# Side-chain changes in a minibinder for a Thermoflexus nucleotidyltransferase domain

A cysteine on a helix, next to an arginine, marks this site on a nucleotidyltransferase domain-containing protein from Thermoflexus. Beyond it, a loop leads into a strand that a binder can pair with. The design examined here was a 74-residue minibinder.

Target sequence: MSINRKANIEEIYEIVQQIVEQFHPQSVILFGSYAYGEPGPESDVDLLVVMDTPLKEVDQAVEICRHVRCSFPIDLIVYKPDNFLKMIKMCDFMLIDIVNKGKILYERAHAGVDCESGGGLENQCARAPGAATPEL

Starting binder sequence: PVHMEIVPASEVEKLVEEYKKLYEKYLGEKVKIIEKKNLIELRSKKGELLAIFQEDDKGQYYFAIIRNPEELNQ

Folding the sequences together gives this model.
């Protein structure tokens, strides 16, 4: 009997917020059945996290798993920004599929004027064109 | 990818032994169980972290798979 439950979109955003607050990624992309399929109670929430880190990518994913709290199964993949771009340029089929079908749940502002500091949303600050978005 | 899910406390000992055997099958070597307070690690002979069982501050057990056993034969 599974004690894990199907996630709803609000719960997925709560995990993303835990990741953003603690790890400050460049972007977080949802893929797999929660992004474009029919998820059930045993379906994993598949997240790709693009972030700077001094750790190996797999070790960074472990650190994220140790610090997030959820009642549903998750799969995490971490890419450093340069490696993410490199693998897309090398036509990695998995990453291209994620970029084409996935949902960007968080993306850092490109110009560095991301104003969540209580000034409200500014048009320019809320956009991060080209961040974590490959041009293939 | 690193997988993580909640597991029942009553299943932890069974899962530790089950995954130790799975990893040993695919690696062809002994796997170490390292027990710490609120933490159990499965590691390869060289010290590579394969899986973790962790109890959080609310008593919830988390099972994380760092290396998928089936992928270790590559």
């Amino acid at each position: 009997m599974s004690i894990n439950r199907k996630a709803n979109i609000e719960e997925i955003y709560e995990i993303v917020q835990q990741i953003v607050e603690q790890f400050h990624p460049q972007s977080v992309i949802l893929f797999g059945s929660y992004a474009y399929g029919e998820p059930g109670p045993e379906s994993d929430v598949d997240l790709l996290v693009v972030m700077d880190t001094p750790l190996k990518e797999v070790d960074q994913a472990v650190e994220i798993c140790r610090h997030v709290r959820c009642s549903f199964p998750i799969d995490l993949i971490v890419y450093k920004p340069d490696n993410f771009l490199k693998m897309i340029k090398m036509c990695d089929f998995m990453l291209i599929d994620i970029v084409n079908k996935g949902k960007i749940l968080y993306e850092r502002a490109h110009a560095g004027v991301d104003c969540e500091s209580g000034g409200g949303l500014e048009n320019q600050c809320a956009r991060a064109p080209g961040a974590a978005t490959p041009e293939l | 990818p690193v997988h993580m899910e909640i597991v029942p406390a009553s299943e932890v000992e069974k899962l530790v032994e089950e995954y130790k055997k799975l990893y040993e099958k695919y690696l062809g070597e002994k796997v170490k169980i390292i027990e710490k307070k609120n933490l159990i690690e499965l590691r390869s002979k060289k010290g590579e972290l394969l899986a973790i069982f962790q109890e959080d501050d609310k008593g919830q057990y988390y099972f994380a798979i760092i290396r998928n056993p089936e992928e270790l034969n590559q």

All structures and effects on binding were computational predictions, and none was measured.

At the start, the binder's first strand lay along the target's strand, with backbone hydrogen bonds from binder Val2 to target Leu76 and from binder Met4 to target Ile74. Both side chains touched target Cys65. Elsewhere, binder Asp56 and Tyr62 rested against target Arg69, and binder Ile66 against target Val62. Each round changed the parent sequence, meaning the best binder up to that point.

## 1. Isoleucine 52 to leucine and glutamine 54 to lysine

Changing isoleucine 52 to leucine and glutamine 54 to lysine seemed to hurt predicted binding badly. In the parent, these residues of the binder's fourth strand only grazed target Val62 and Arg66, respectively. The variant had no reliable pose. A lysine near an arginine could cause charge repulsion, but this round could not separate the changes.

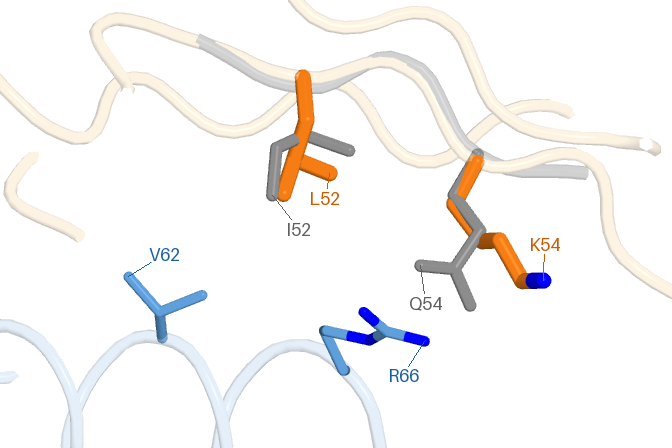
Leucine 52 and lysine 54, laid onto the parent's pose near target Val62 and Arg66, with old side chains gray, new ones orange and target residues blue. The close-ups each come from a single predicted structure, whose polar contacts are dashed; the text counts only contacts that most of the models share.

## 2. Valine 2 to tryptophan and valine 7 to threonine

As long as valine 2 to tryptophan and valine 7 to threonine were included, the binder was predicted to fall far below the parent. Binder Val2 had fitted against target Ala61 and Cys65, while Val7, in a loop, scarcely reached target Ile3. No dependable pose emerged. The bulky indole may have crowded the target's helix, although threonine could also have contributed.

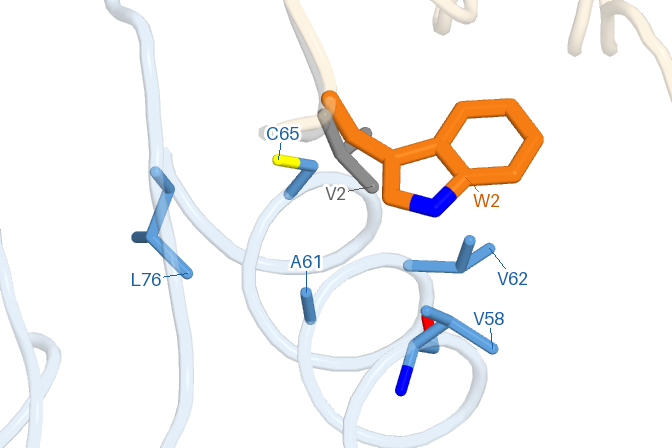
Valine 2 to tryptophan, with target Val58, Ala61, Val62, Cys65 and Leu76.

## 3. Proline 1 to isoleucine and valine 7 to isoleucine

The binder bearing proline 1 to isoleucine and valine 7 to isoleucine underperformed the parent in the prediction. Its terminal proline had rested on target Ile77, and Val7 had been marginal to the interface. Both replacements were hydrophobic, yet the variant could not be placed with confidence. The contacts did not explain the loss.

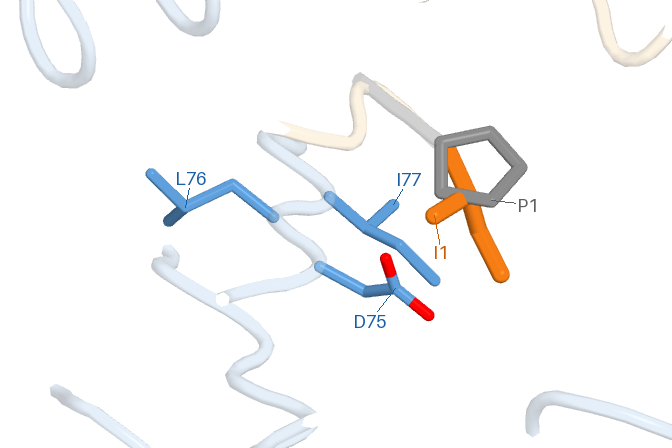
Proline 1 to isoleucine, with target Asp75, Leu76 and Ile77.

## 4. Glutamine 54 to lysine

With glutamine 54 to lysine in place, the binder was predicted to do far worse than the parent. A glancing contact with target Arg66 gave way to an uncertain pose. Lysine alone was thus enough for a loss like that of round 1, possibly because its positive charge was unwelcome beside the arginine in this arrangement.

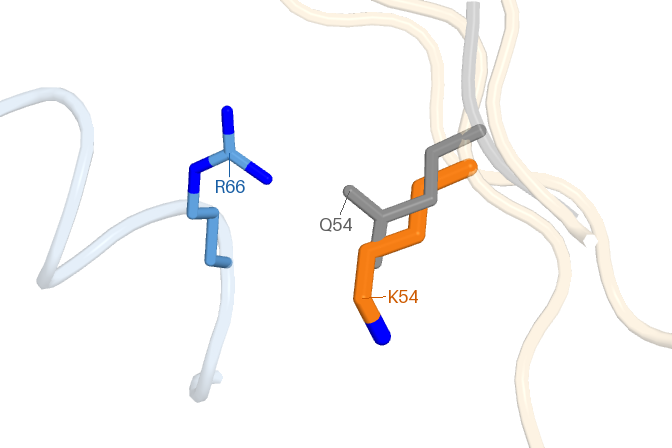
Glutamine 54 to lysine, with target Arg66.

## 5. Valine 2 to histidine and proline 8 to isoleucine

Changing valine 2 to histidine and proline 8 to isoleucine appeared to weaken modelled binding severely. Binder Pro8 had lain against target Ile3, and the variant found no settled position. Histidine put a larger, polar ring where valine had met target Ala61 and Cys65, while losing proline may have loosened the binder's loop. Either could have been responsible.

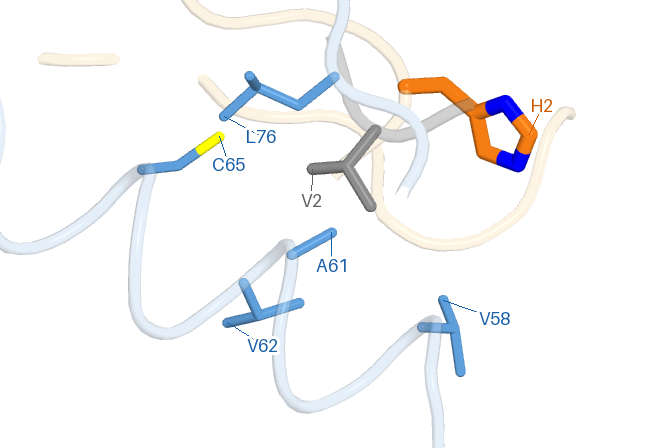
Valine 2 to histidine, laid onto the parent's pose near target Ala61, Val62, Cys65 and Leu76.

## 6. Methionine 4 to proline and aspartate 56 to asparagine

When methionine 4 to proline and aspartate 56 to asparagine were included, the binder was expected to trail the parent by a wide margin. No credible pose remained. Binder Met4 had touched target Cys65 and Ile74 and paired with the latter's backbone. Proline lacks both methionine's reach and a backbone NH. Asparagine also removed a negative charge beside target Arg69, so the cause stayed ambiguous.

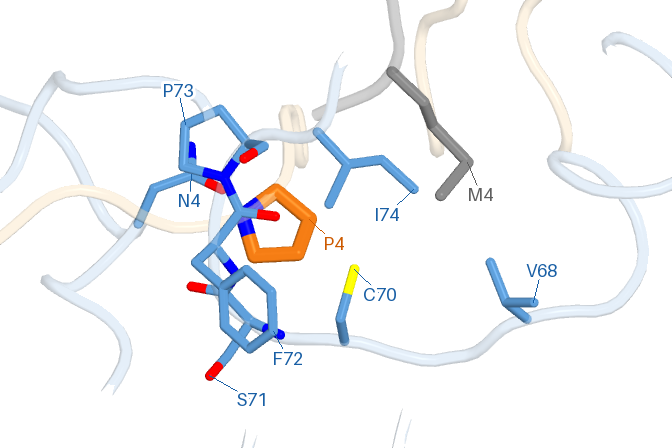
Methionine 4 to proline, laid onto the parent's pose near target Val68, Cys70, Phe72 and Ile74.

## 7. Isoleucine 6 to proline and isoleucine 52 to leucine

The binder bearing isoleucine 6 to proline and isoleucine 52 to leucine far outperformed the parent in the prediction. At the end of the binder's first strand, Ile6 had touched target Ile3 and Ser71 and made a backbone hydrogen bond to target Asn4. Proline instead sat against target Ser71 and Phe72. Binder Leu52 leaned on target Arg66, where isoleucine had only brushed Val62.

Binder Gln54 also gained packing against target Arg66 and a hydrogen bond to its backbone, and binder Tyr62 reached target Cys70. Together these suggested closer seating against the target's helix end and loop, though neither change could be credited alone. Both were carried forward.

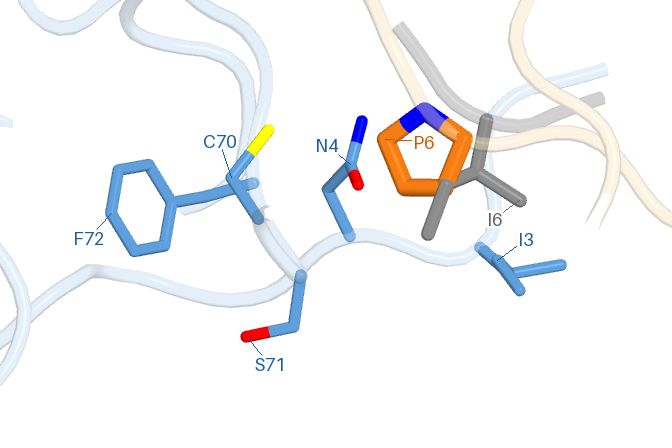
Isoleucine 6 to proline, with target Ile3, Asn4, Ser71 and Phe72.

## 8. Histidine 3 to tyrosine and glutamate 5 to asparagine

With histidine 3 to tyrosine and glutamate 5 to asparagine in place, predicted binding dropped far below that of the new parent. Binder His3 had formed a hydrogen bond with target Asp75, and Glu5 had lain against target Pro73. The variant's placement was unreliable. Tyrosine may have been too long to keep the bond, or asparagine a poorer fit for the strand.

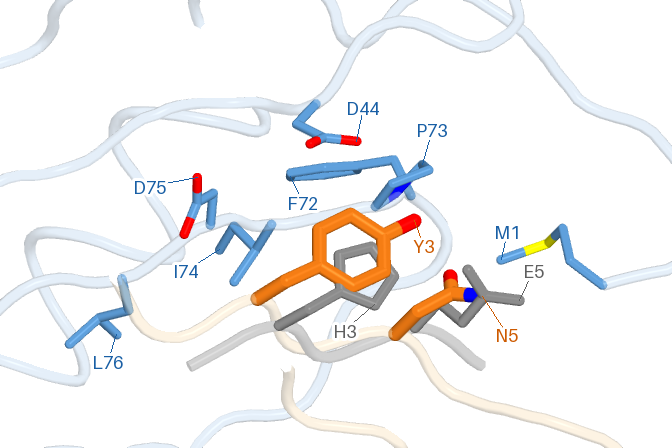
Histidine 3 to tyrosine and glutamate 5 to asparagine, with target Asp44, Pro73 and Asp75.

## 9. Glutamate 5 to arginine

The change of glutamate 5 to arginine seemed to do little to predicted binding. Arginine lay against target Pro73 just as glutamate had. Since reversing the charge was tolerated, this contact probably relied on the aliphatic stem that both side chains share. The parent was retained.

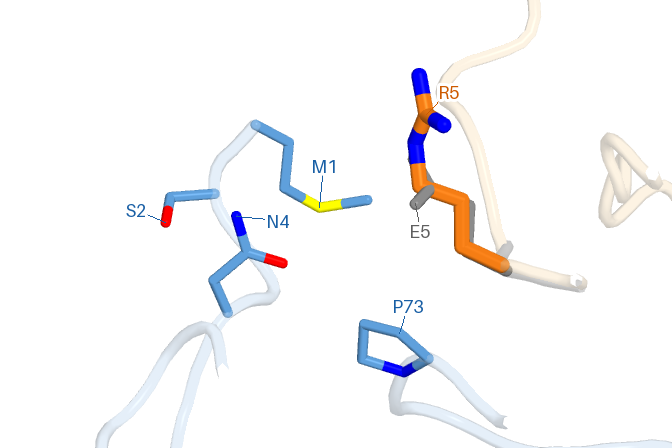
Glutamate 5 to arginine, with target Ser2, Asn4 and Pro73.

## 10. Leucine 49 to phenylalanine

As long as leucine 49 to phenylalanine was included, the binder was predicted to perform far worse than the parent. From a binder loop, leucine had nestled against target Val62, whereas phenylalanine hardly reached it. The flat, rigid ring probably fitted this spot less well, so a larger hydrophobic residue made less contact.

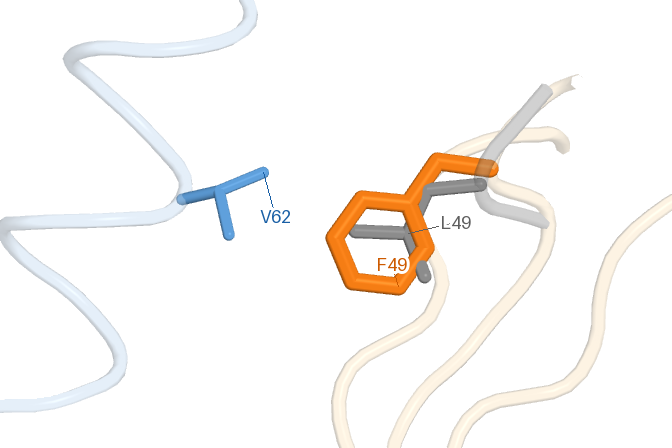
Leucine 49 to phenylalanine, with target Val62.

## 11. Glutamate 5 to histidine and leucine 15 to valine

The binder bearing glutamate 5 to histidine and leucine 15 to valine fell well short of the parent in the prediction, and its pose was uncertain. Histidine lacked the flexible stem that could lie along target Pro73. Binder Leu15 had no lasting target contact, but valine, which favors helices less, might have unsettled the binder's first helix.

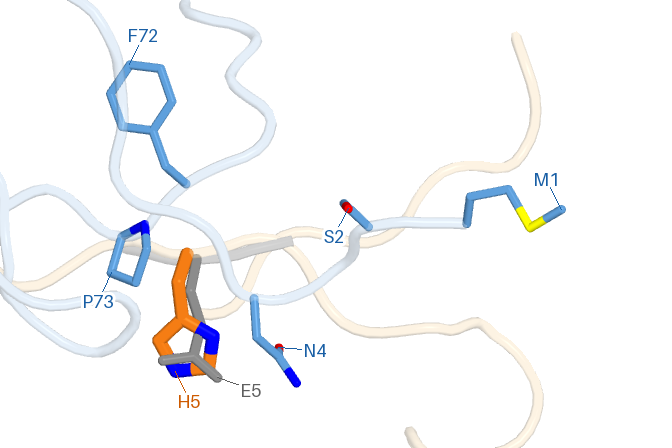
Glutamate 5 to histidine, with target Asn4, Phe72 and Pro73.

## 12. Alanine 64 to isoleucine

With alanine 64 to isoleucine in place, the binder was predicted to outperform the parent. Alanine, on the binder's fifth strand, had made no consistent contact with the target. Isoleucine reached target Cys65 and Arg66, apparently filling unused space with a nonpolar side chain well suited to a strand. This change joined the parent sequence.

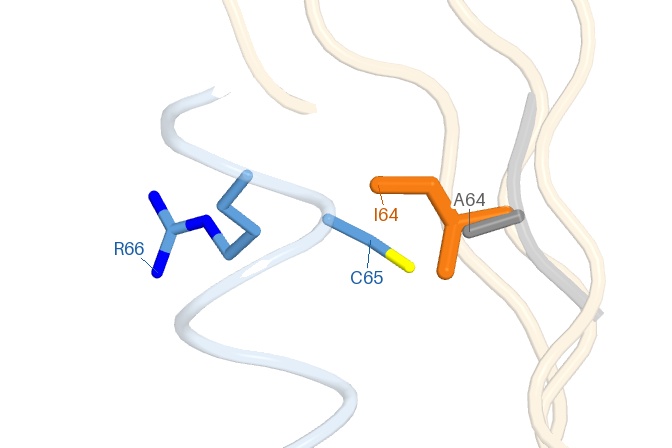
Alanine 64 to isoleucine, with target Cys65 and Arg66.

## 13. Valine 2 to phenylalanine and glutamate 5 to phenylalanine

Changing valine 2 to phenylalanine and glutamate 5 to phenylalanine seemed to damage predicted binding heavily. In this parent, binder Val2 touched target Ala61, Val62 and Cys65, and Glu5 still met target Pro73. No trustworthy pose was found. Every ring tried at position 2 had now accompanied a large loss, consistent with limited room, but each had come with another change.

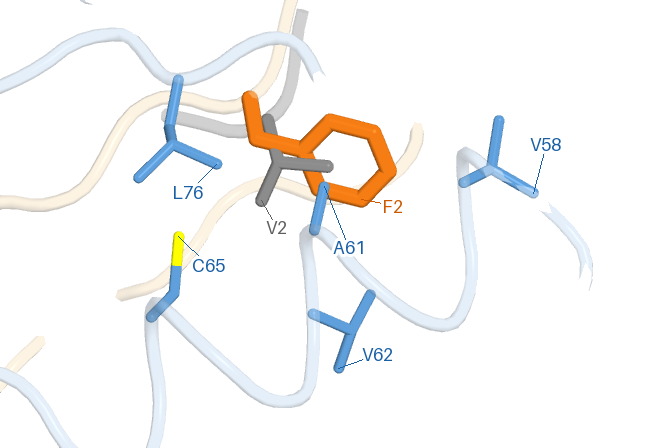
Valine 2 to phenylalanine, with target Ala61, Val62, Cys65 and Leu76.

## 14. Methionine 4 to serine

Once methionine 4 to serine was included, the binder was expected to bind far more weakly than the parent. Methionine had extended to target Cys65, Val68 and Cys70 while its backbone paired with Ile74. Serine could in principle keep that pairing, yet no stable placement was predicted. The long nonpolar side chain therefore appeared important in itself.

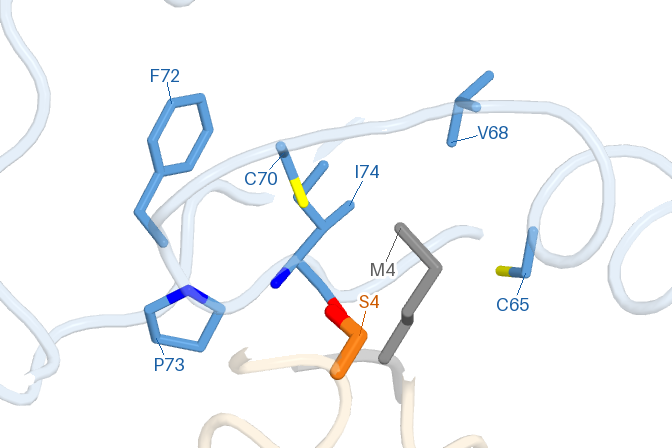
Methionine 4 to serine, laid onto the parent's pose near target Cys65, Val68, Cys70 and Ile74.

## 15. Glutamine 54 to lysine and tyrosine 61 to tryptophan

The binder bearing glutamine 54 to lysine and tyrosine 61 to tryptophan performed like the parent in the prediction. Glutamine had hydrogen-bonded to target Arg66, including its backbone. Lysine still lay against that residue and bonded to the backbone of target Cys65, Arg66 and Val68. Neither residue at binder position 61 steadily touched the target.

Binder His3 gained a hydrogen bond to target Asp44, and binder Met4 packed against target Ile74. However, binder Val2 lost target Cys65, and binder Ile64 lost target Arg66. The contrast with round 4 suggested that lysine's effect depended on its surroundings, with backbone carbonyls here perhaps offsetting any repulsion. Neither change was kept.

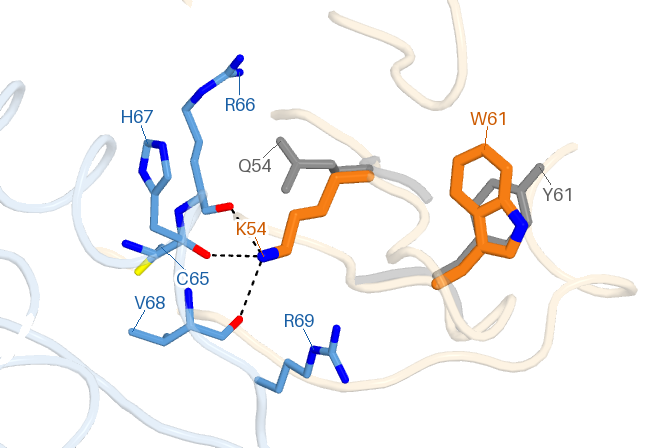
Glutamine 54 to lysine and tyrosine 61 to tryptophan, with target Cys65, Arg66 and Val68.

## 16. Aspartate 56 to histidine

With aspartate 56 to histidine in place, the binder matched the parent in predicted binding. Histidine kept the contact with target Arg69 and added a hydrogen bond to the backbone of target Arg66, while binder Gln54 lost its bond to that backbone. The exchange seemed roughly even, and a negative charge appeared dispensable here. The parent stayed unchanged.

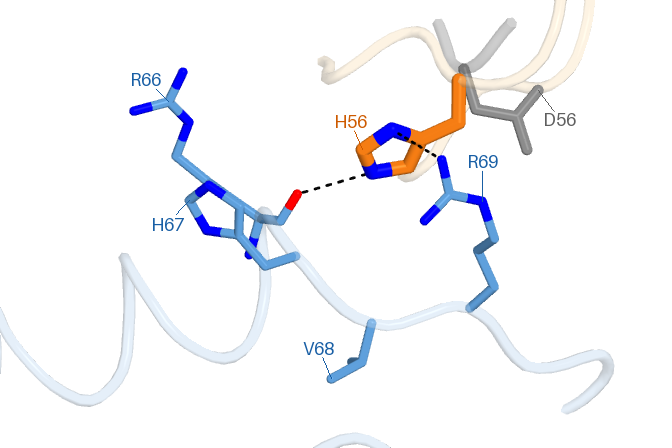
Aspartate 56 to histidine, with target Arg66 and Arg69.

## 17. Methionine 4 to asparagine

The change of methionine 4 to asparagine seemed to cut predicted binding sharply, leaving no convincing pose. A short polar amide was probably a poor substitute for methionine among target Cys65, Val68 and Cys70. As with serine and proline, the replacement lacked the length and nonpolar surface of the original.

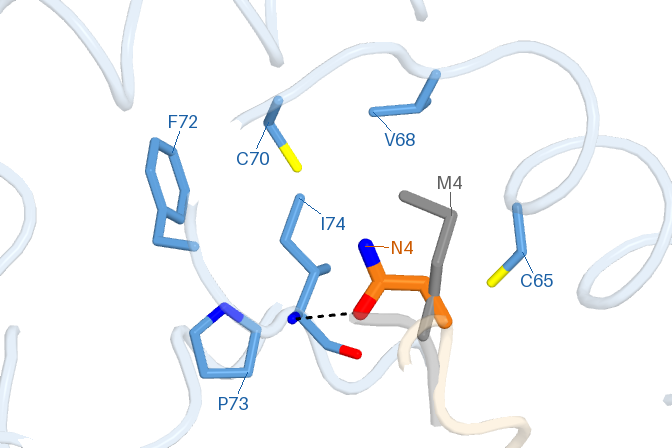
Methionine 4 to asparagine, with target Cys65, Val68, Cys70 and Ile74.

## 18. Isoleucine 64 to leucine

With isoleucine 64 to leucine included, the binder was predicted to track the parent closely. Leucine kept target Cys65 but no longer reached Arg66, which binder Leu39 now touched. Binder Met4 gained packing against target Ile74, while binder Tyr62 lost its packing and backbone hydrogen bond with target Cys70. Either branched side chain seemed adequate, and isoleucine was retained.

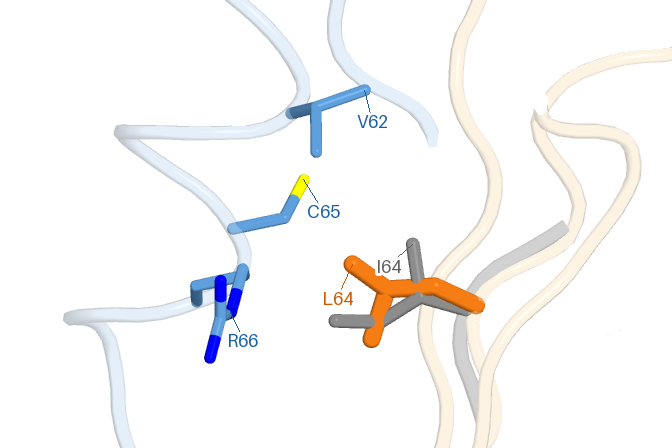
Isoleucine 64 to leucine, with target Val62, Cys65 and Arg66.

## The best design and what the predictions favored

The best design came from round 12 and carried isoleucine 6 to proline, isoleucine 52 to leucine and alanine 64 to isoleucine. It was predicted to bind far better than the starting design, with a confidently modelled interface.

Final binder sequence: PVHMEPVPASEVEKLVEEYKKLYEKYLGEKVKIIEKKNLIELRSKKGELLALFQEDDKGQYYFIIIRNPEELNQ

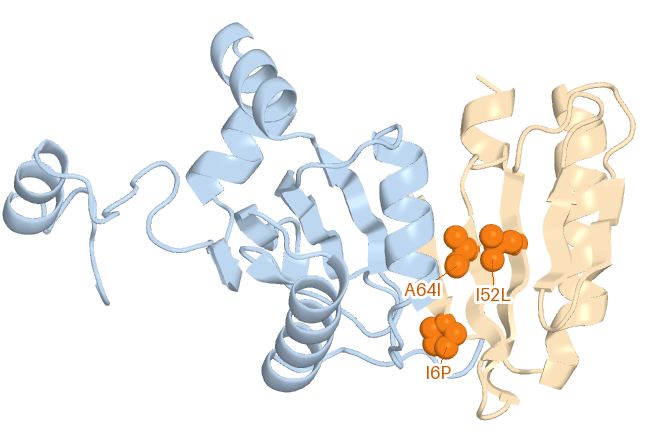
The final complex, with the target pale blue, the binder pale orange and side chains that differ from the start shown as orange spheres.

The predictions favored a binder strand paired with target Ile74 and Leu76, with nonpolar side chains gathered around target Cys65. The clearest preferences were for long, hydrophobic methionine at binder position 4 and for isoleucine or leucine at position 64. Compact valine at position 2 and histidine at position 3, bonded to target Asp75, also seemed worth keeping, although they were only replaced alongside other changes. Binder Pro6 and Leu52 were favored as a pair.

Around target Arg66, Arg69 and Cys70, the favored arrangement used binder Gln54 and Tyr62 for packing and for hydrogen bonds to the target's backbone. Position 56 accepted aspartate or histidine, and position 5 accepted a long side chain of either charge against target Pro73.

The predictions argued against short polar residues at binder position 4, phenylalanine at position 49 and, less certainly, rings at position 2. Lysine at position 54 was harmful in one background and brought no predicted gain in the other.